Editing a minibinder against a DUF2750 protein

The target is a bacterial DUF2750 domain-containing protein, or possibly one domain of it.

Target sequence: MNPKQIEAVLKLSGHDRYRHFLKVVADKESAWGLYEDGWALAADDDGNPVFPLWPAKEYAALCAVGEWAGYEPSDIDVDELLEELLPSLMERGTRIGIFPSPSEKGVSPELDRFEQELRDELSQYE

Starting binder: SKKKKSKKDRSFDMFIVRIKKKKEGGKVVYSVSYSDELDEKDKKRLKKEAEKVVKKLLKSEKDYDSILYASGNDIDDLERALKKLLKYL

Every structure and binding outcome here comes from computational prediction, and none has been measured.

1. The binder's Arg18, on its first strand, hydrogen-bonds to the backbone of target Gly47. Does p.Arg18Tyr leave the target bound more firmly than the starting design does? No, far less firmly, the prediction says. The variant finds no reliable binding position. A stiff aromatic ring may fit poorly where a flexible arginine can reach toward the target's backbone.

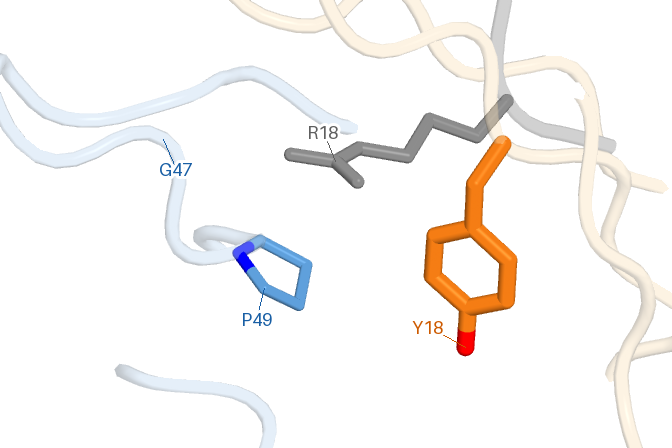
The p.Arg18Tyr edit near target Gly47 and Pro49, with the old side chain in gray, the new one in orange and target residues in blue. Here and below, any dashes link polar atoms that lie close in one sampled model; the discussion ignores those that don't recur across predictions.

2. Binder Glu37 forms a salt bridge with target Arg92, while binder Asp65 sits near the like-charged target Glu67. Do p.Glu37Leu and p.Asp65Trp make the binder less effective? Yes, its predicted binding is much weaker. Trp65 hydrogen-bonds to Glu67, but Leu37 makes no lasting contact. The lost salt bridge or the tryptophan's bulk could be responsible, and this pair cannot separate them.

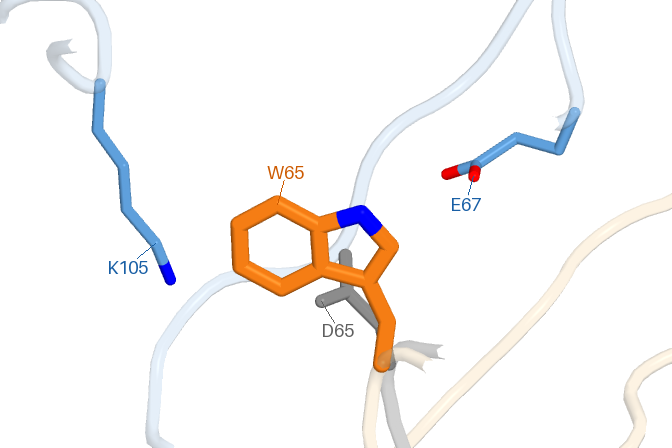
The p.Asp65Trp edit with target Glu67 and Lys105.

3. Ser71, on the binder's third strand, hydrogen-bonds to the backbone of target Trp39, and binder Tyr88 rests against target Ala69 and Gly70. Does a candidate with p.Ser71Tyr and p.Tyr88Asn bind more tightly than the running best? No, binding is expected to be far weaker, and the complex becomes uncertain. Tyrosine may crowd the serine's spot, while asparagine offers less packing surface than the ring it replaces. Either could do the damage.

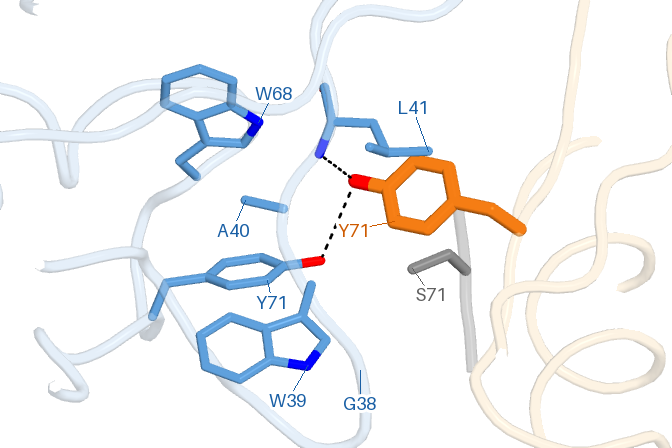
The p.Ser71Tyr edit among target Gly38, Trp39, Leu41 and Trp68.

4. The binder's loop residue Phe12 nestles among target Trp39, Ile76, Glu84 and Leu85. On the third strand, binder Tyr69 covers target Leu41, Ala42, Ala43 and Pro49 and hydrogen-bonds to the Gly47 backbone. How do p.Phe12Trp and p.Tyr69Trp rate as changes to binding? Very harmful, most likely, as no dependable complex is predicted. Both positions stay aromatic, so perhaps at least one site cannot accommodate the larger ring.

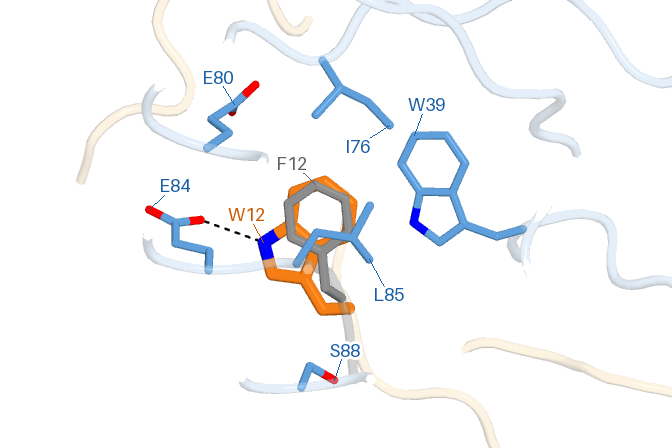
The p.Phe12Trp edit with target Trp39, Ile76, Glu84 and Leu85.

5. Neither Lys21 on the binder's first strand nor Ser66 on its third keeps contact with the target. Do p.Lys21Leu and p.Ser66Val give a firmer hold? Yes, the predicted hold is firmer, and both edits go forward in the new running best. The new side chains also stay off the target, but binder Asp65 loses its close approach to target Glu67. Relief of that repulsion may help, as may valine's preference for strands, though neither edit can be credited alone.

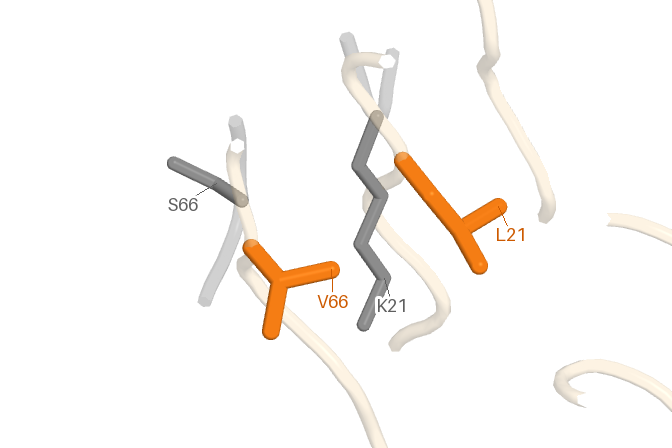
The p.Lys21Leu and p.Ser66Val edits, with no target residue near enough to draw.

6. Gly72, on the binder's third strand, just grazes target Asp37 and Gly38. Does p.Gly72Pro make the binder less effective? Yes, much less in the prediction, which cannot place it on the target with confidence. Proline restricts the backbone and lacks an amide hydrogen, so it plausibly distorts the strand next to binder Ser71.

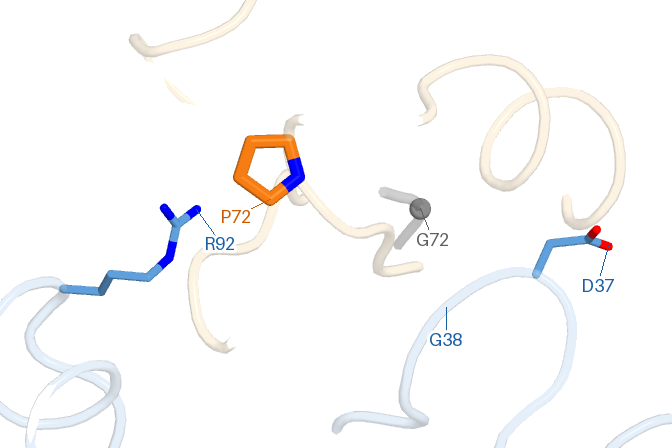
The p.Gly72Pro variant laid onto the earlier design's pose, beside target Asp37, Gly38 and Arg92.

7. In the running best, binder Phe12 lies against target Trp39, Phe51, Ile76, Glu84 and Leu85, and its backbone hydrogen-bonds to target Ser88. Does the p.Phe12Asn variant bind more tightly? No, computed binding is far weaker, with no convincing arrangement of the two chains. A small polar amide probably cannot fill this largely hydrophobic pocket.

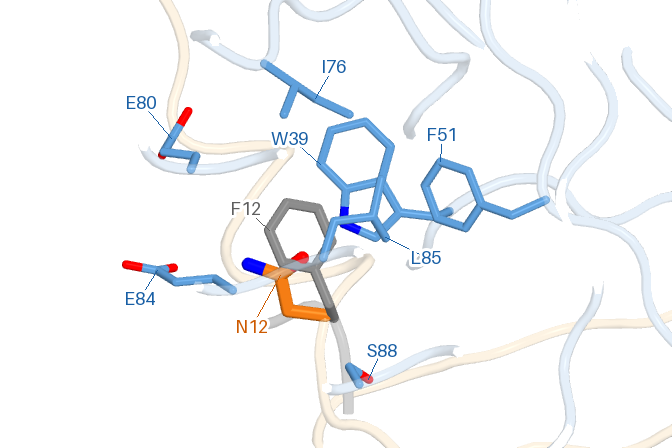
The p.Phe12Asn variant laid onto the earlier design's pose, among target Trp39, Phe51, Ile76 and Leu85.

8. Arg10, in the same binder loop, leans on target Tyr35 and Trp39 and hydrogen-bonds to target Ser74. How does p.Arg10Phe rate? It is predicted to be very harmful, leaving the binder without a reliable position. Phenylalanine could offer packing, but it has neither the hydrogen-bond donors nor the positive charge that seem to suit a site bordered by acidic residues.

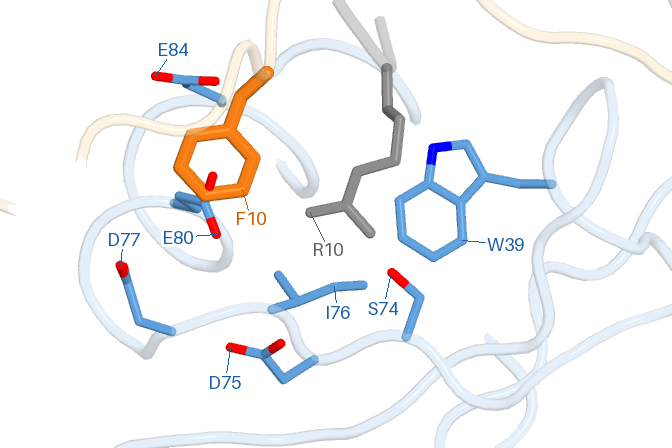
The p.Arg10Phe variant laid onto the earlier design's pose, near target Trp39, Ser74, Asp75 and Glu80.

9. Binder Tyr69 now spans target Leu41, Ala42, Ala43, Asn48 and Pro49 and bonds to the Gly47 backbone, while binder Tyr88 meets target Ala69 and Gly70. Do p.Tyr69Val and p.Tyr88Phe leave the target more firmly bound? No, far less firmly in the model. Val69 reaches only Leu41 and Ala43, without the hydrogen bond, and Phe88 shifts to target Gly66 and Glu67. The shrunken coverage at position 69 is a likely cause, though the other edit may contribute.

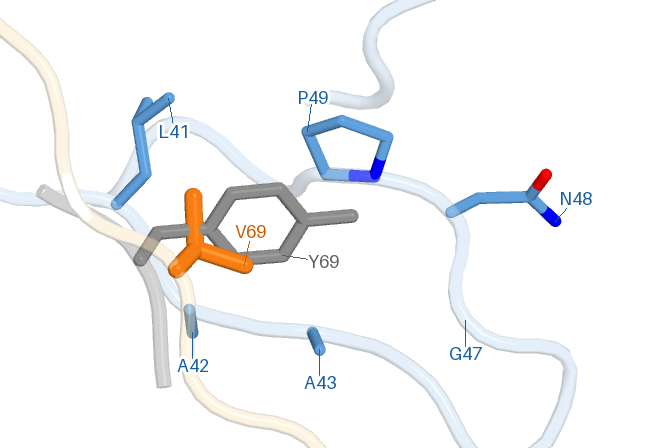
The p.Tyr69Val edit with target Leu41, Ala43, Gly47 and Pro49.

10. The binder's loop residue Met14 touches target Gly38, Trp39 and Leu41, and its backbone hydrogen-bonds to target Arg92. Does p.Met14Ile make the binder less effective? Yes, predicted binding falls sharply. Ile14 keeps the backbone bond but trades methionine's packing partners for target Phe51, and binder Arg18 loses its bond to target Gly47. Even a new salt bridge from binder Arg10 to target Glu80 does not compensate. A shorter side chain that branches near the backbone may be the wrong shape here.

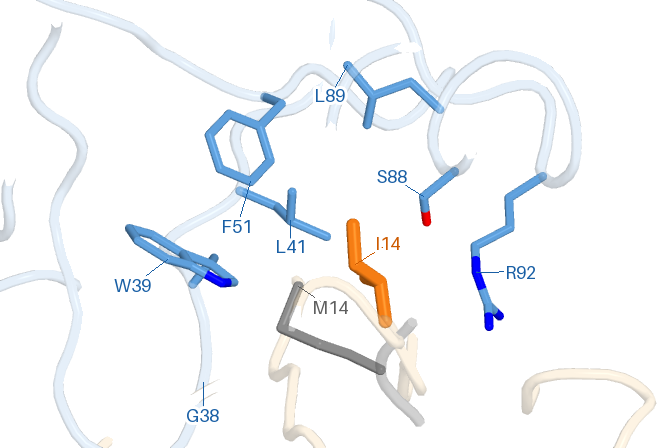
The p.Met14Ile edit with target Trp39, Leu41, Phe51 and Arg92.

11. Binder Met14 is therefore still in place against target Gly38, Trp39 and Leu41. Does the p.Met14Phe variant bind more tightly than the running best? Yes, it is predicted to, and it becomes the running best. Phe14 lies against target Leu41, Phe51 and Arg92 and keeps the backbone bond. Binder Arg10 again pairs with target Glu80 and binder Ser71 touches Leu41, while the links from binder Glu37 to Arg92 and binder Asn73 to target Tyr35 disappear. Since isoleucine brings the same gains at Arg10 and Ser71, the advantage probably comes from the ring bridging Leu41 and Phe51.

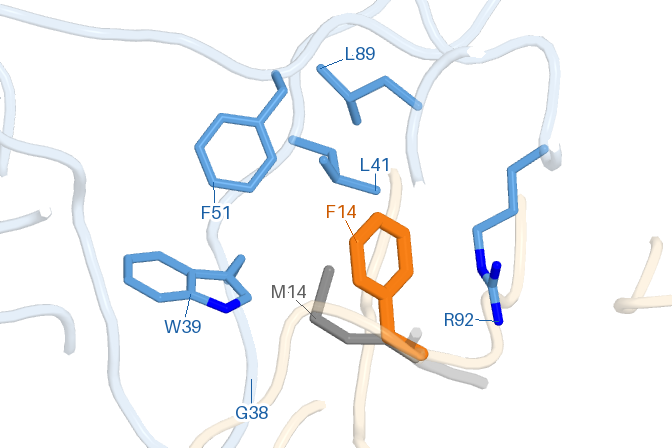
The p.Met14Phe edit with target Leu41, Phe51, Leu89 and Arg92.

12. Ala70 sits between Tyr69 and Ser71 on the binder's third strand and has no consistent contact with the target. How does p.Ala70Ser rate? Very harmful, most likely, since the modelled complex becomes unreliable. The contacts do not explain this. Strand side chains alternate in direction, so this one may face the binder's core, where a hydroxyl could be costly.

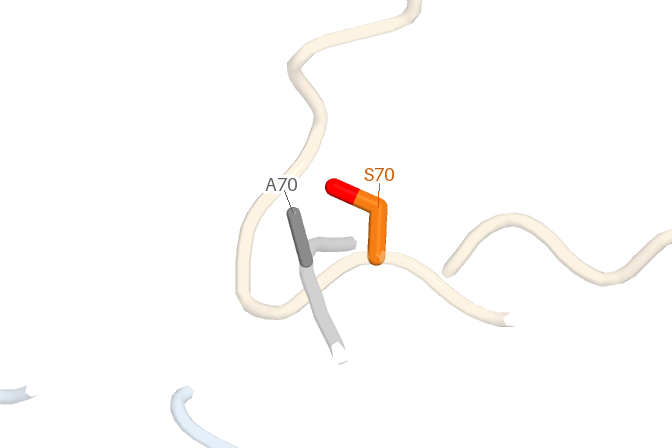
The p.Ala70Ser edit, with no target residue close enough to show.

13. The binder's loop residue Asp13 forms a salt bridge with target Arg92, and Leu85 on its second helix touches target Glu67. Do p.Asp13Ala and p.Leu85Arg strengthen the hold? No, the expected hold is far weaker. Arg85 adds a salt bridge and a backbone hydrogen bond to Glu67, but Ala13 only skims target Ser88 and Arg92, and binder Leu68 loses touch with Glu67. Giving up the Arg92 pairing, or replacing a hydrophobic helix residue, may outweigh the new bonds.

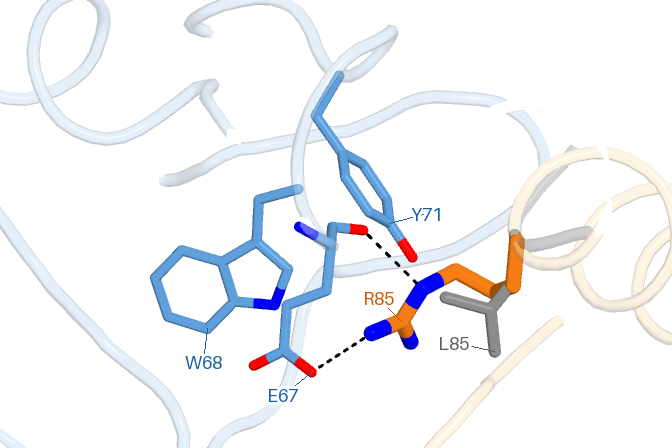
The p.Leu85Arg edit with target Glu67, Trp68 and Tyr71.

14. Besides their packing, binder Tyr69 and Ser71 hydrogen-bond to the target backbone at Gly47 and Trp39, respectively. Do p.Tyr69Phe and p.Ser71Val, which remove both hydroxyls, make the binder less effective? Yes, far less, according to the prediction. Phe69 keeps most of tyrosine's packing and Val71 touches target Trp39 and Leu41, but both hydrogen bonds vanish. This suggests that at least one hydroxyl does work that hydrophobic contact cannot replace.

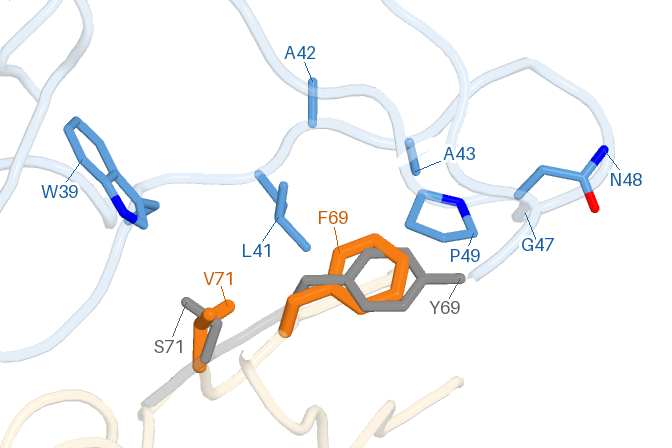
The p.Tyr69Phe and p.Ser71Val edits with target Trp39, Leu41, Gly47 and Pro49.

15. Asp77, on the binder's second helix, lies close to target Asp37, another negative charge. Does the p.Asp77Asn variant bind more tightly? No, modelled binding is weaker. Asn77 removes the apparent repulsion and only brushes Asp37, so the contacts offer no clear reason. The aspartate may help to organize the binder's own helix.

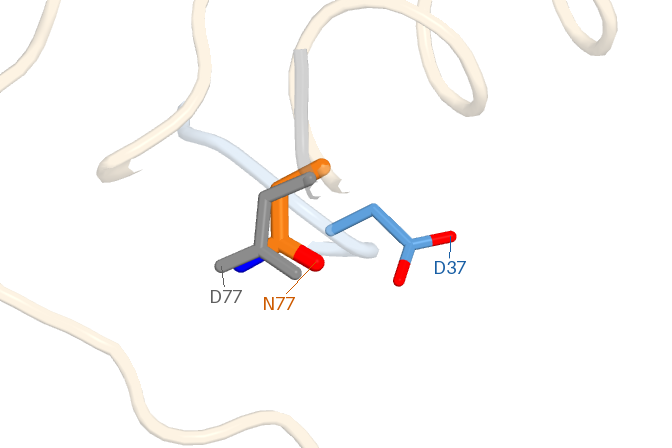
The p.Asp77Asn edit beside target Asp37.

16. Lys55, on the binder's first helix, makes no regular contact with the target. How does the charge reversal p.Lys55Glu rate? Neutral, most likely: predicted binding is about the same, and the running best keeps its lysine. Glu55 also stays clear of the target, which presumably explains the indifference.

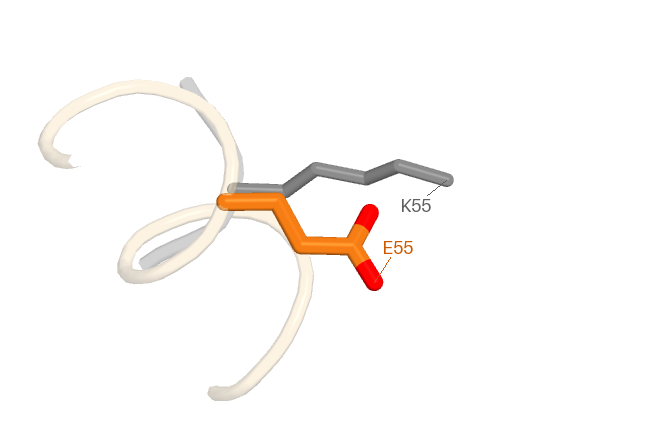
The p.Lys55Glu edit, with no target residue within drawing range.

17. Binder Gly72 lightly touches target Asp37 and Gly38, whereas Leu78 on the binder's second helix stays off the interface. Do p.Gly72Pro and p.Leu78Ala together give a firmer hold? No, the predicted hold is far weaker and the binder's placement is uncertain. The proline has the same effect alone in candidate 6, so it probably suffices here, and the alanine's role is unknown.

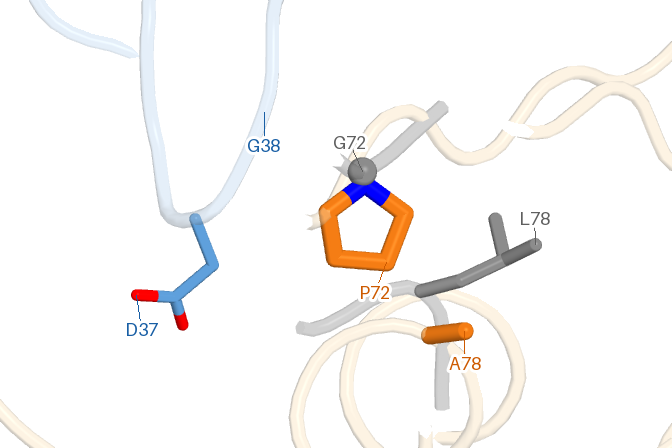
The p.Gly72Pro and p.Leu78Ala edits, shown with target Asp37 and Gly38.

18. Binder Arg18 now only grazes target Gly47, and Leu68 on the binder's third strand rests against target Glu67. Do p.Arg18Ala and p.Leu68Pro make the binder less effective? Yes, computed binding is much weaker. Neither new residue keeps contact with the target, binder Phe14 and Ser71 let go of target Leu41, and binder Tyr69 loses target Asn48. Proline may warp this central strand, although a cost from removing the arginine cannot be excluded.

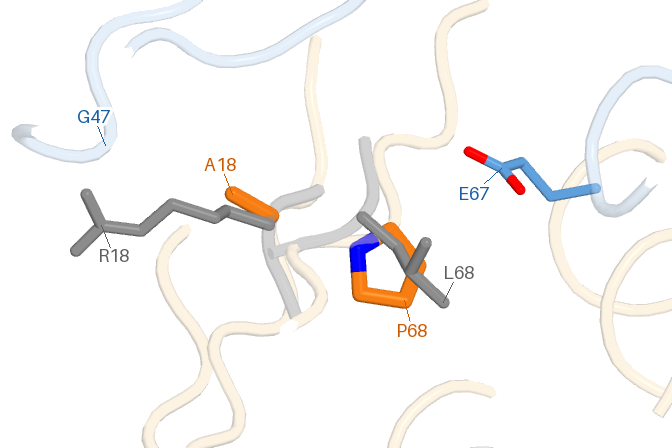
The p.Leu68Pro and p.Arg18Ala edits with target Gly47 and Glu67.

The best design overall is candidate 11, carrying p.Met14Phe, p.Lys21Leu and p.Ser66Val. Its modelled interface is confident, and it is predicted to bind far better than the starting design.

Final binder: SKKKKSKKDRSFDFFIVRIKLKKEGGKVVYSVSYSDELDEKDKKRLKKEAEKVVKKLLKSEKDYDVILYASGNDIDDLERALKKLLKYL

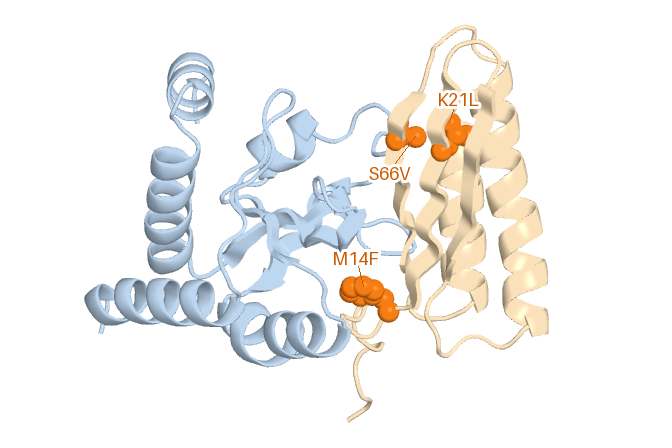
The whole final complex, with the target in pale blue, the binder in pale orange and the side chains that differ from the start as orange spheres.

For this target, the predictions favor an interface carried by the binder's loop from Arg10 to Phe14 and its third strand. The loop does best with arginine at 10, reaching target Ser74 and Glu80, and phenylalanine at 12, in the pocket formed by target Trp39, Ile76 and Leu85. At 14, phenylalanine against target Leu41 and Phe51 is preferred to methionine, and methionine to isoleucine. On the strand, Tyr69 and Ser71 combine packing with hydrogen bonds to the target backbone, though the case for each rests on paired edits. Around these, the favored design sets binder Asp13 against target Arg92, and binder Arg80 and Lys84 against the acidic target loop at Glu36 and Asp37.

The predictions argue against proline in the third strand, serine at 70, asparagine at 12 and aromatic replacements for Arg10 or Arg18. They also caution against assuming that removing a nearby like charge will help, since Asp77 fares better than its neutral counterpart.